The starting design is an antibody Fv directed at a glutaredoxin-like protein. All structures and binding effects described here come from computation, and none has been measured.

Target sequence: MQLQFYTKPDCPLCDEAKAVLQSTRAKASFIAIEEIDITKNLGLFTKYKHLIPVLELDGQRLFAHHVTRWKLIWQLRWHRFWRSLTKFSS

Starting design: VH: QVQLVQSGAEVKKPGASVKVSCKASGYTFTYNYNHWVRQAPGQGLEWIGYINFNSGKTYYNQKFKNRVTMTRDTSTSTAYMELSRLRSEDTAVYYCARYEIKSYSIKSFKLIWGQGTTLTVSS VL: DIQMTQSPSSLSASVGDRVTITCKASQSFDDDDVYILNWYQQKPGKAPKLLIYAAFFLASGVPSRFSGSGSGTDFTLTISPVQAEDFATYYCQQMTKSSATFGAGTKLELK

Structure prediction before any mutation:
């Protein structure tokens, strides 16, 4: 599973979210993290500039603005649990 | 709003079987998982098993594996649990609980309990 | 199967107190065996009511005085401040794709 982390430079909330993501790696080793700088694409910037930091998985927004370590870990475990039992179409 | 309505109270003799029904009314989500849980008088909750309502696949607690059968009827939105070779220690309230999932989002989760079905097993 | 050890079996509290109830799983899962941890409240003669799911997430309509925490094998339910309507029995539950084991319960009584 690959978690999309939408972020930009000079974003204190994004820095907090990145620290949370780094702190969760040992407890959520099943997740690969893709960091996406929204300033590199006008479409992404327009979509996310007022939402960042944003964490998405399988096209679903899990968190925006704020995230805590344990809520992230259990949200990711929840997603993995039901993904193993269900198959939703996109 | 979904409600779960269970079949009425049962009185059985040892060695008999019982079949409890659990009917959902209202709309349902994309994936549904019906759990069965029992509670003996003065005791805690004991998980019996579940059925994936969509596929019909079942998972049973090892304690009950050889005596329980779970089925469902998708056309009536009804789950069934049958317990065979009844003993006095099977006297309990039997609950159905339905986990309903629309997406991988934690917000799409719903858990609904039936009202319970009292089973009395006595000579 | 996973065993859930819930403690204490009972406790007494006054309205306004802070109480914690603990639940221990007999083993932790690796990345291939995911589990969910839930907390339930049950009053006499009624079906259980979901309080907390996925260890931390408050169920709809449940007051914020209820909170969940924990990691690995150790989980807690906290009620702060305890209200008159909170005197009940509390159960934890660990769910996997093949099981859904309950703790033995904790009865919260008025002191």
């Amino acid at each position: 599973m690959q978690l999309q982390f939408y972020t930009k430079p000079d974003c204190p909330l994004c820095d907090e979210a990145k620290a949370v993501l780094q702190s969760t790696r040992a407890k959520a080793s099943f997740i690969a993290i893709e960091e996406i700088d929204i300033t590199k694409n006008l479409g992404l910037f327009t979509k996310y500039k007022h939402l960042i930091p944003v964490l998405e998985l399988d096209g679903q927004r899990l968190f925006a603005h704020h995230v805590t370590r344990w809520k992230l870990i259990w949200q990711l475990r929840w997603h993995r649990f039901w993904r193993s039992l269900t198959k939703f179409s996109s | 709003q979904v409600q779960l309505v269970q079949s009425g109270a049962e009185v059985k003799k040892p060695g008999a079987s019982v079949k409890v029904s659990c009917k959902a009314s209202g709309y349902t989500f994309t994936y549904n998982y019906n759990h069965w849980v029992r509670q003996a008088p003065g005791q805690g909750l004991e998980w019996i098993g579940y059925i994936n309502f969509n596929s019909g696949k079942t998972y049973y607690n090892q304690k009950f594996k050889n005596r329980v059968t779970m089925t469902r009827d998708t056309s009536t939105s009804t789950a069934y649990m049958e317990l065979s070779r009844l003993r006095s220690e099977d006297t309990a309230v039997y609950y159905c609980a339905r986990y309903e999932i629309k997406s991988y989002s934690i917000k799409s989760f719903k858990l609904i309990w039936g009202q319970g079905t009292t089973l009395t097993v006595s000579s | 199967d996973i065993q859930m050890t819930q403690s204490p079996s009972s406790l007494s509290a006054s309205v306004g107190d802070r109480v914690t109830i603990t639940c221990k799983a007999s083993q932790s899962f690796d990345d291939d065996d995911v589990y969910i941890l839930n907390w339930y409240q049950q009053k006499p003669g009624k079906a259980p009511k979901l309080l907390i799911y996925a260890a931390f997430f408050l169920a709809s309509g449940v007051p914020s005085r209820f909170s969940g925490s924990g990691s690995g094998t150790d989980f807690t339910l906290t009620i702060s401040p305890v209200q008159a309507e909170d005197f009940a029995t509390y159960y934890c539950q660990q769910m996997t794709k093949s099981s859904a084991t309950f703790g033995a319960g904790t009865k919260l009584e008025l002191k």

Residues are numbered sequentially along each chain, not by an antibody scheme. The Fv sits along the target's largely helical, aromatic-rich C-terminal stretch. The light chain covers target W70, W74 and F81, the heavy chain covers target W82, T86 and F88, and both meet target W78 and L85. Polar contacts include backbone hydrogen bonds from CDR-H3 to target Q60 and a salt bridge between light-chain D32 and target R80.

## Trial 1: CDR-H3

Heavy-chain Y104→S is predicted to diminish binding. The tyrosine lies against target Q60, H79, W82, R83 and F88 and hydrogen-bonds to the target backbone. Serine is probably too short to do the same, although the variant cannot be placed reliably. The starting design remains the running best.

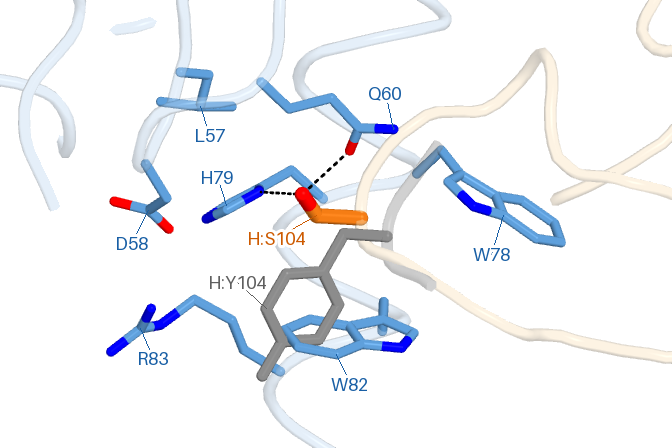
Heavy-chain Y104→S near target Q60, H79, W82 and R83, with the old side chain gray, the new one orange and target residues blue. Dashes in these pictures mark polar contacts in a single prediction; the discussion ignores those that don't recur across predictions.

## Trial 2: CDR-L1

With light-chain F29→I + D33→W, computed binding goes up, and the pair becomes the running best. Position 29 makes no lasting contact in either form. Light-chain D33 only grazes target R80, whereas tryptophan reaches target A28, F30, I31, I73, L76 and R77. Covering this mostly nonpolar patch is a plausible source of the gain, but this trial alone cannot separate the swaps.

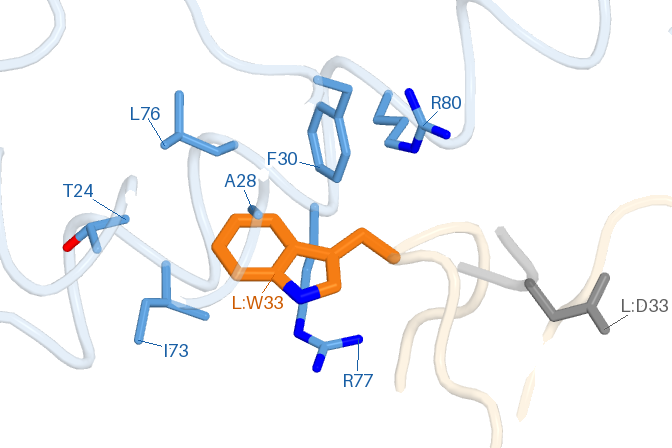
Light-chain D33→W near target A28, F30, I73, L76 and R77, with the old binder overlaid on the new pose.

## Trial 3: CDR-H3

Predicted affinity falls sharply with heavy-chain F109→D. Phenylalanine rests against target W78, while aspartate finds no steady partner. Heavy-chain Y104 also loses target H79 and W82, suggesting that the ring helps hold the loop in place.

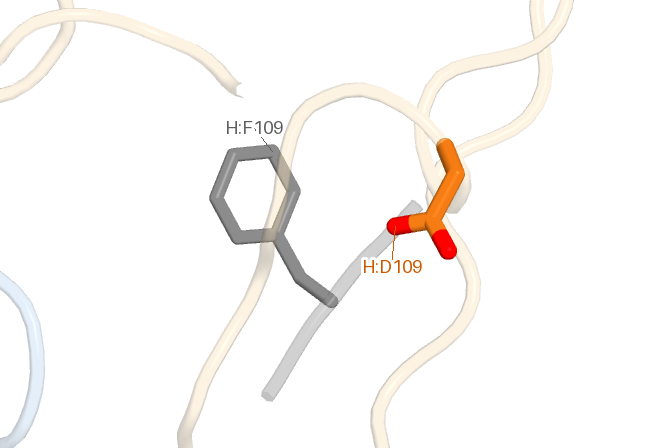
Heavy-chain F109→D, with the old binder overlaid on the new pose.

## Trial 4: CDR-L1

Light-chain W33→D is predicted to be strongly deleterious. The nonpolar patch is given up for a glancing contact with target R77. Because light-chain I29 stays, this reversal isolates the tryptophan and supports a major role for it in trial 2.

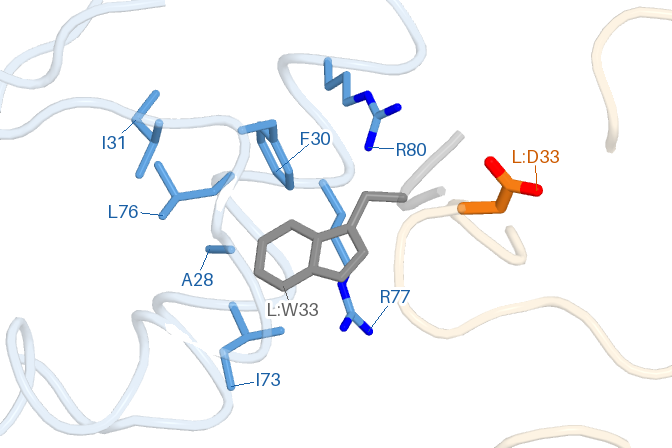
Light-chain W33→D beside target A28, F30, I31, I73, L76 and R77.

## Trial 5: CDR-L1

Computed binding goes down with light-chain Y35→A. In the running best the tyrosine only brushes target W74, R77 and F81, and alanine makes no steady contact. Such light contacts explain little, but the pose changes, so the ring may help shape the loop.

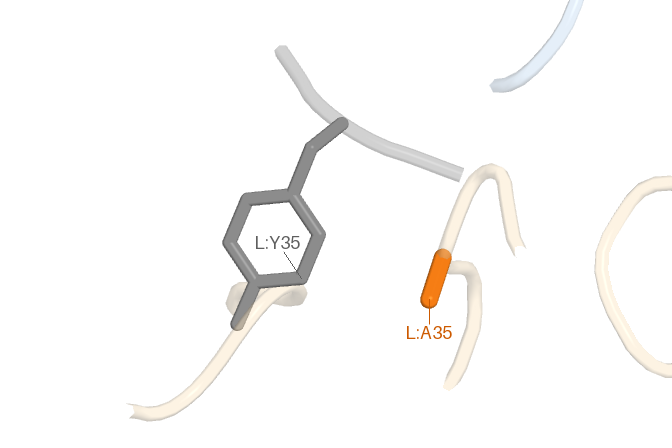
Light-chain Y35→A, with the old binder superimposed on the new pose.

## Trial 6: CDR-H1 and CDR-H3

Heavy-chain Y33→F + Y104→P decreases predicted affinity. Position 33 keeps target L85 but loses W82. Proline keeps target H79 and W82 but gives up R83 and the hydrogen bond to T86. Neighbouring heavy-chain S105 loses its backbone hydrogen bond to target W78, so proline may distort the loop, though neither swap is tested alone.

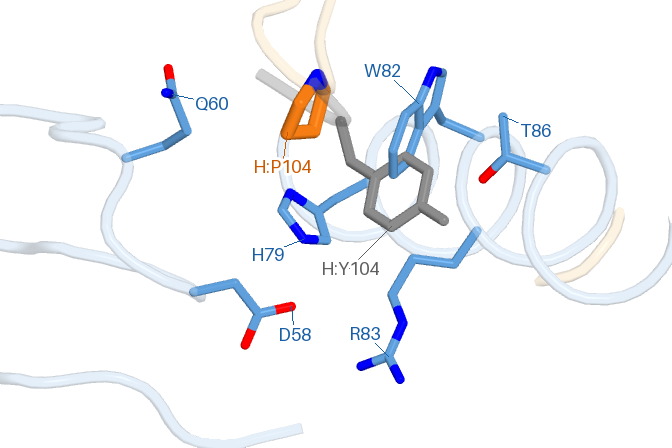
Heavy-chain Y104→P near target H79, W82, R83 and T86.

## Trial 7: CDR-L1 and CDR-L2

Light-chain W33→D + A54→W is predicted to diminish binding greatly. Before the swap, the alanine touches target W74; afterwards, the complex is too uncertain for contacts to be read. Losing light-chain W33 could account for the drop, which leaves the effect of bulk at position 54 unknown.

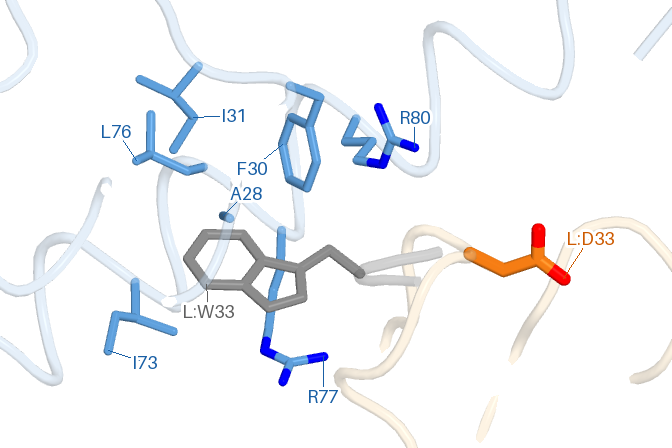
Light-chain W33→D near target F30, I73, L76 and R77, with the variant overlaid on the earlier design's pose.

## Trial 8: CDR-L2

Predicted affinity rises with light-chain F56→M, which joins the running best. Methionine keeps the contacts with target W70 and K71 and adds W74. Its flexible side chain probably fits between the target's tryptophans more readily than a rigid ring does.

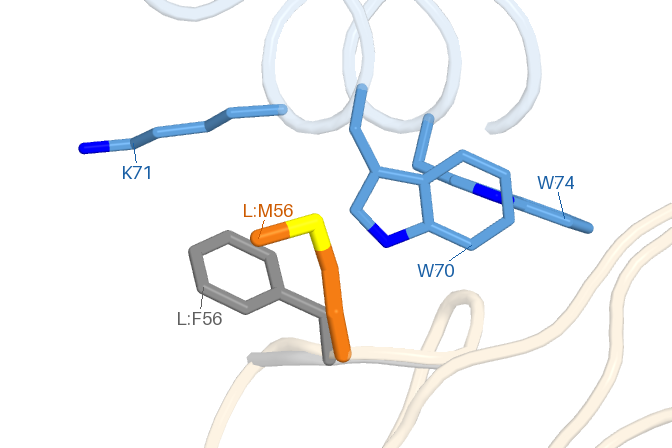
Light-chain F56→M beside target W70, K71 and W74.

## Trial 9: CDR-L1

On the updated running best, light-chain W33→D sends computed binding far down. Contacts with target A28, F30, I73, L76 and R77 give way to a faint touch on R80. Light-chain V34 picks up target F81, which evidently does not compensate.

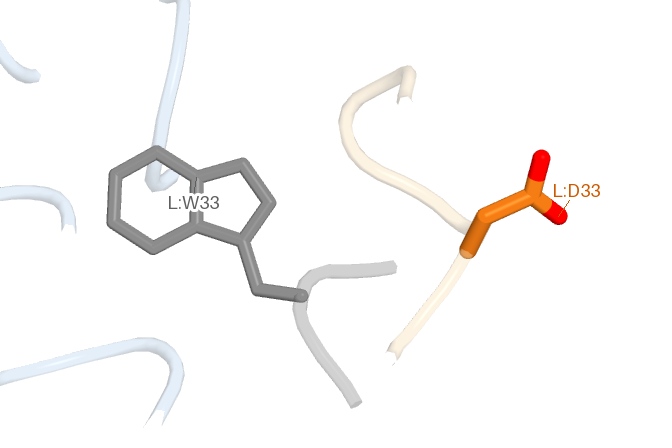
Light-chain W33→D, with the old binder overlaid on the new pose.

## Trial 10: CDR-H3 and light-chain framework

Heavy-chain I101→M + light-chain Y53→V is predicted to be deleterious. The positions keep their respective partners, target W82 and W78, and CDR-H3 even gains contacts, so the contacts do not explain the loss. Valine may cover target W78 less fully than tyrosine, but either swap could be responsible.

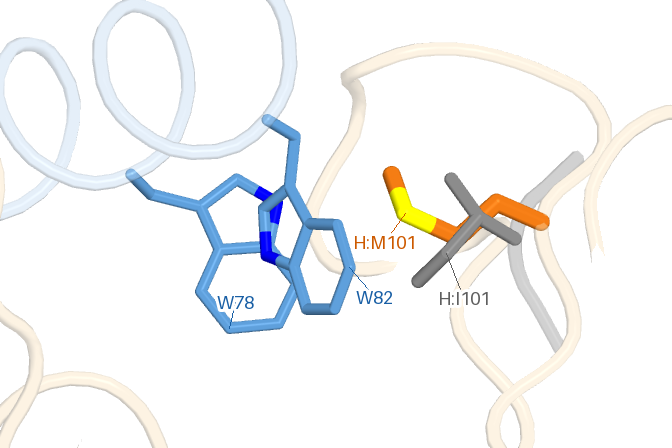
Heavy-chain I101→M near target W78 and W82.

## Trial 11: CDR-H1 and CDR-L3

Heavy-chain Y33→F + light-chain K97→R is predicted to boost binding, and both swaps enter the running best. Phenylalanine holds target W82 and L85 and adds T86. Where lysine meets only target L85, arginine also lies against S84 and F88 and hydrogen-bonds to S84. Heavy-chain S55 gains target S90 as well. Arginine's broad, hydrogen-bonding tip seems suited to this mixed surface, but the gain belongs to the pair.

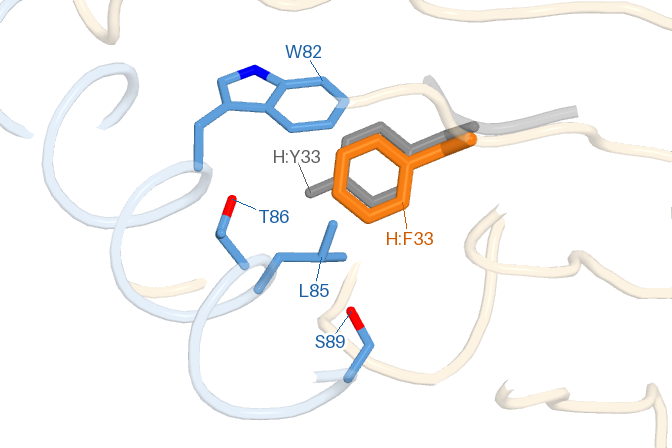
Heavy-chain Y33→F beside target W82, L85, T86 and S89.

## Trial 12: CDR-H1 and CDR-L3

With heavy-chain N32→S + light-chain M95→S, predicted affinity decreases steeply. Methionine spans target F81 and W82, while serine reaches only F81. Heavy-chain position 32 has no steady contact either way. Lost nonpolar packing is a likely cause, though an indirect effect through CDR-H1 remains possible.

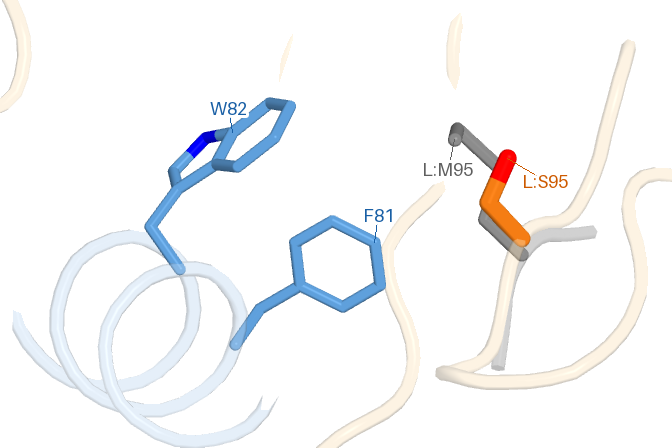
Light-chain M95→S next to target F81 and W82.

## Trial 13: CDR-H1 and CDR-L1

Computed binding goes down for heavy-chain F33→Y + light-chain W33→D. The restored tyrosine keeps target W82 and L85 and hydrogen-bonds to T86. The aspartate leaves the patch around target F30 and merely skims R80, which probably outweighs anything the new bond offers.

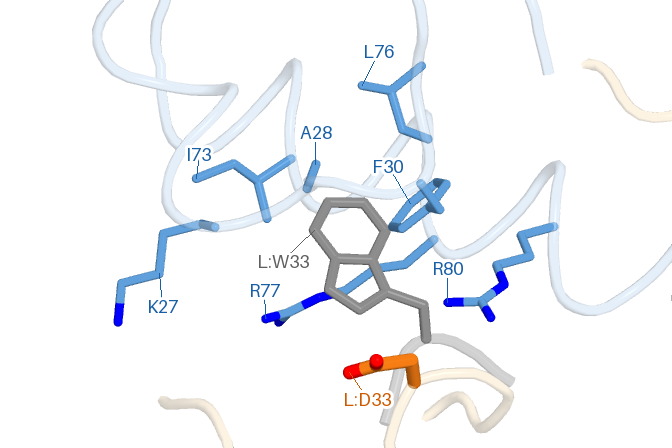
Light-chain W33→D near target A28, F30, I73, L76, R77 and R80.

## Trial 14: CDR-H1

Heavy-chain Y31→T is predicted to be neutral and is not carried forward. Tyrosine leans on target T86, which threonine hardly reaches, so this contact appears to contribute little.

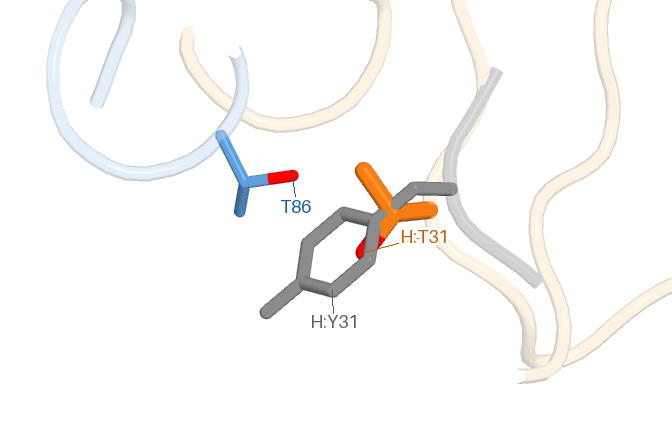
Heavy-chain Y31→T beside target T86.

## Trial 15: CDR-H3

Heavy-chain Y99→F + I106→Y leaves predicted affinity about level, and the running best stands. Position 99 still meets target W82, and position 106 still meets target Q75 and W78, although heavy-chain S55 loses target S90 and heavy-chain S105 its hydrogen bond to target Q60. Both sites seem to accept another bulky residue, unless opposing effects cancel.

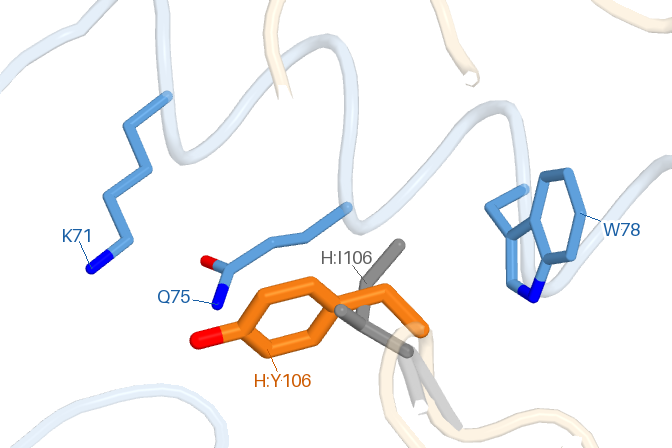
Heavy-chain I106→Y near target K71, Q75 and W78.

## Trial 16: CDR-L1 and CDR-L3

Predicted affinity falls with light-chain W33→L + R97→P. Leucine, though nonpolar, misses the tryptophan's patch and only grazes target R80. Proline retains target L85 but loses F88 and S84, including the hydrogen bond. New light-chain hydrogen bonds to target R77 and W74 apparently fall short of offsetting these losses, whose separate costs are unknown.

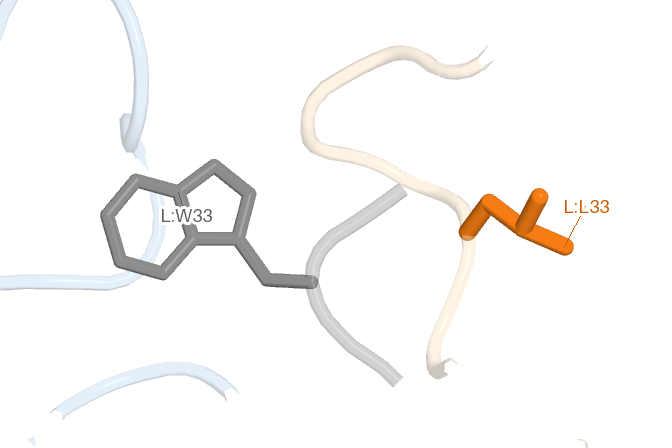
Light-chain W33→L, with the old binder superimposed on the new pose.

## Trial 17: CDR-L1 and CDR-L2

Light-chain W33→D + M56→F is predicted to be highly deleterious. Aspartate makes no lasting contact, and phenylalanine keeps target W70 and W74 but loses K71. The result agrees with the earlier single swaps at both sites. Since phenylalanine touches target W74 here, methionine's advantage may lie in its overall fit more than in that contact.

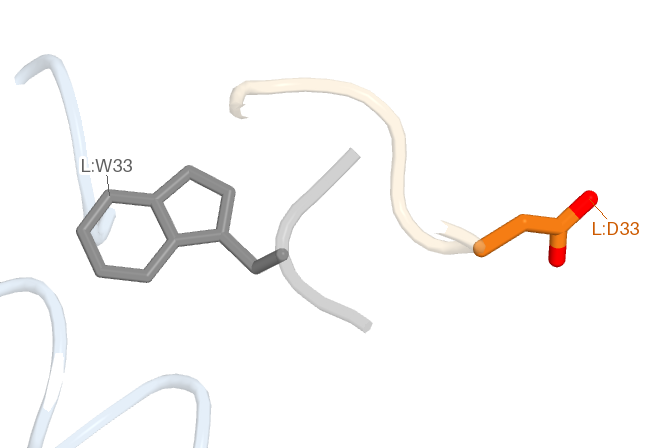
Light-chain W33→D, with the old binder overlaid on the new pose.

## Trial 18: CDR-H3

Computed binding is essentially unchanged by heavy-chain S105→V, so serine stays. Serine hydrogen-bonds to target Q60 and, through its backbone, to target W78. Valine instead rests against target Q60 and L62, apparently an even trade of polar contacts for packing.

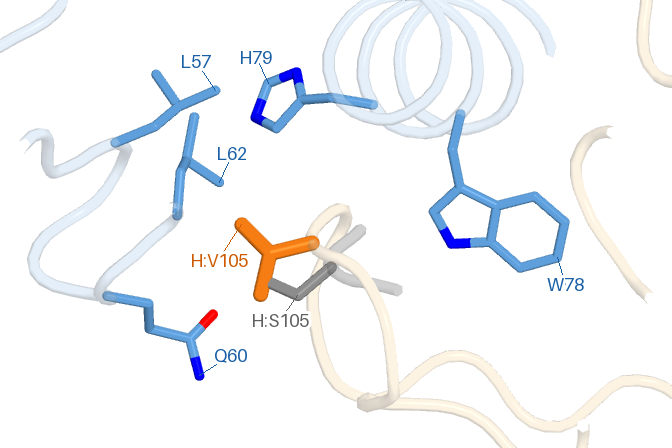
Heavy-chain S105→V near target Q60, L62 and W78.

## The resulting design and what the target favors

The overall best is the design from trial 11, carrying heavy-chain Y33→F and light-chain F29→I + D33→W + F56→M + K97→R. Its predicted binding is far better than that of the start, and its interface is modelled with confidence.

Final design: VH: QVQLVQSGAEVKKPGASVKVSCKASGYTFTYNFNHWVRQAPGQGLEWIGYINFNSGKTYYNQKFKNRVTMTRDTSTSTAYMELSRLRSEDTAVYYCARYEIKSYSIKSFKLIWGQGTTLTVSS VL: DIQMTQSPSSLSASVGDRVTITCKASQSIDDDWVYILNWYQQKPGKAPKLLIYAAMFLASGVPSRFSGSGSGTDFTLTISPVQAEDFATYYCQQMTRSSATFGAGTKLELK

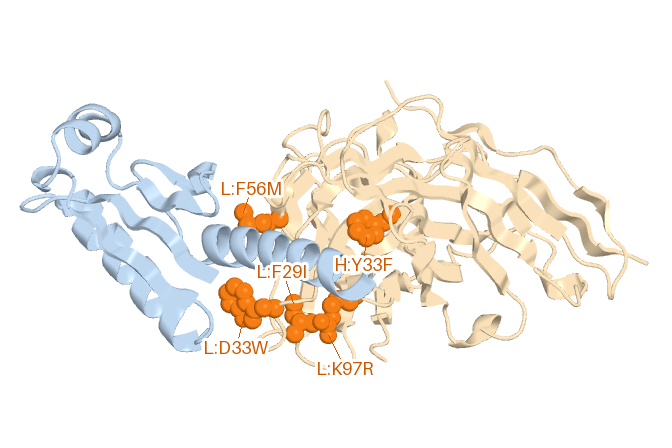
The final complex, with the target pale blue, the binder pale orange and side chains that differ from the start as orange spheres.

The predictions most clearly favor tryptophan at light-chain 33, where it covers target A28, F30, I73, L76 and R77. Along the aromatic helix, they favor flexible, nonpolar methionine at light-chain 56 against target W70, K71 and W74, phenylalanine at heavy-chain 109 against target W78, and tyrosine at heavy-chain 104 against target H79, W82 and R83. Light-chain Y35 is preferred over alanine despite its sparse contacts.

On the weaker evidence of paired swaps, they also favor methionine at light-chain 95 across target F81 and W82, and light-chain R97 together with heavy-chain F33 around target L85. Heavy-chain positions 31 and 105, and perhaps 99 and 106, leave room for variation.

The changes to avoid are aspartate at light-chain 33 or heavy-chain 109 and small side chains in place of the large ones that carry the interface. Leucine at light-chain 33, valine at light-chain 53 and proline at heavy-chain 104 or light-chain 97 also merit caution, as each appears only in a pair that lowers predicted affinity. Overall, the predictions favor large aromatic or nonpolar side chains over this target's hydrophobic face, with hydrogen-bonding groups toward its edges.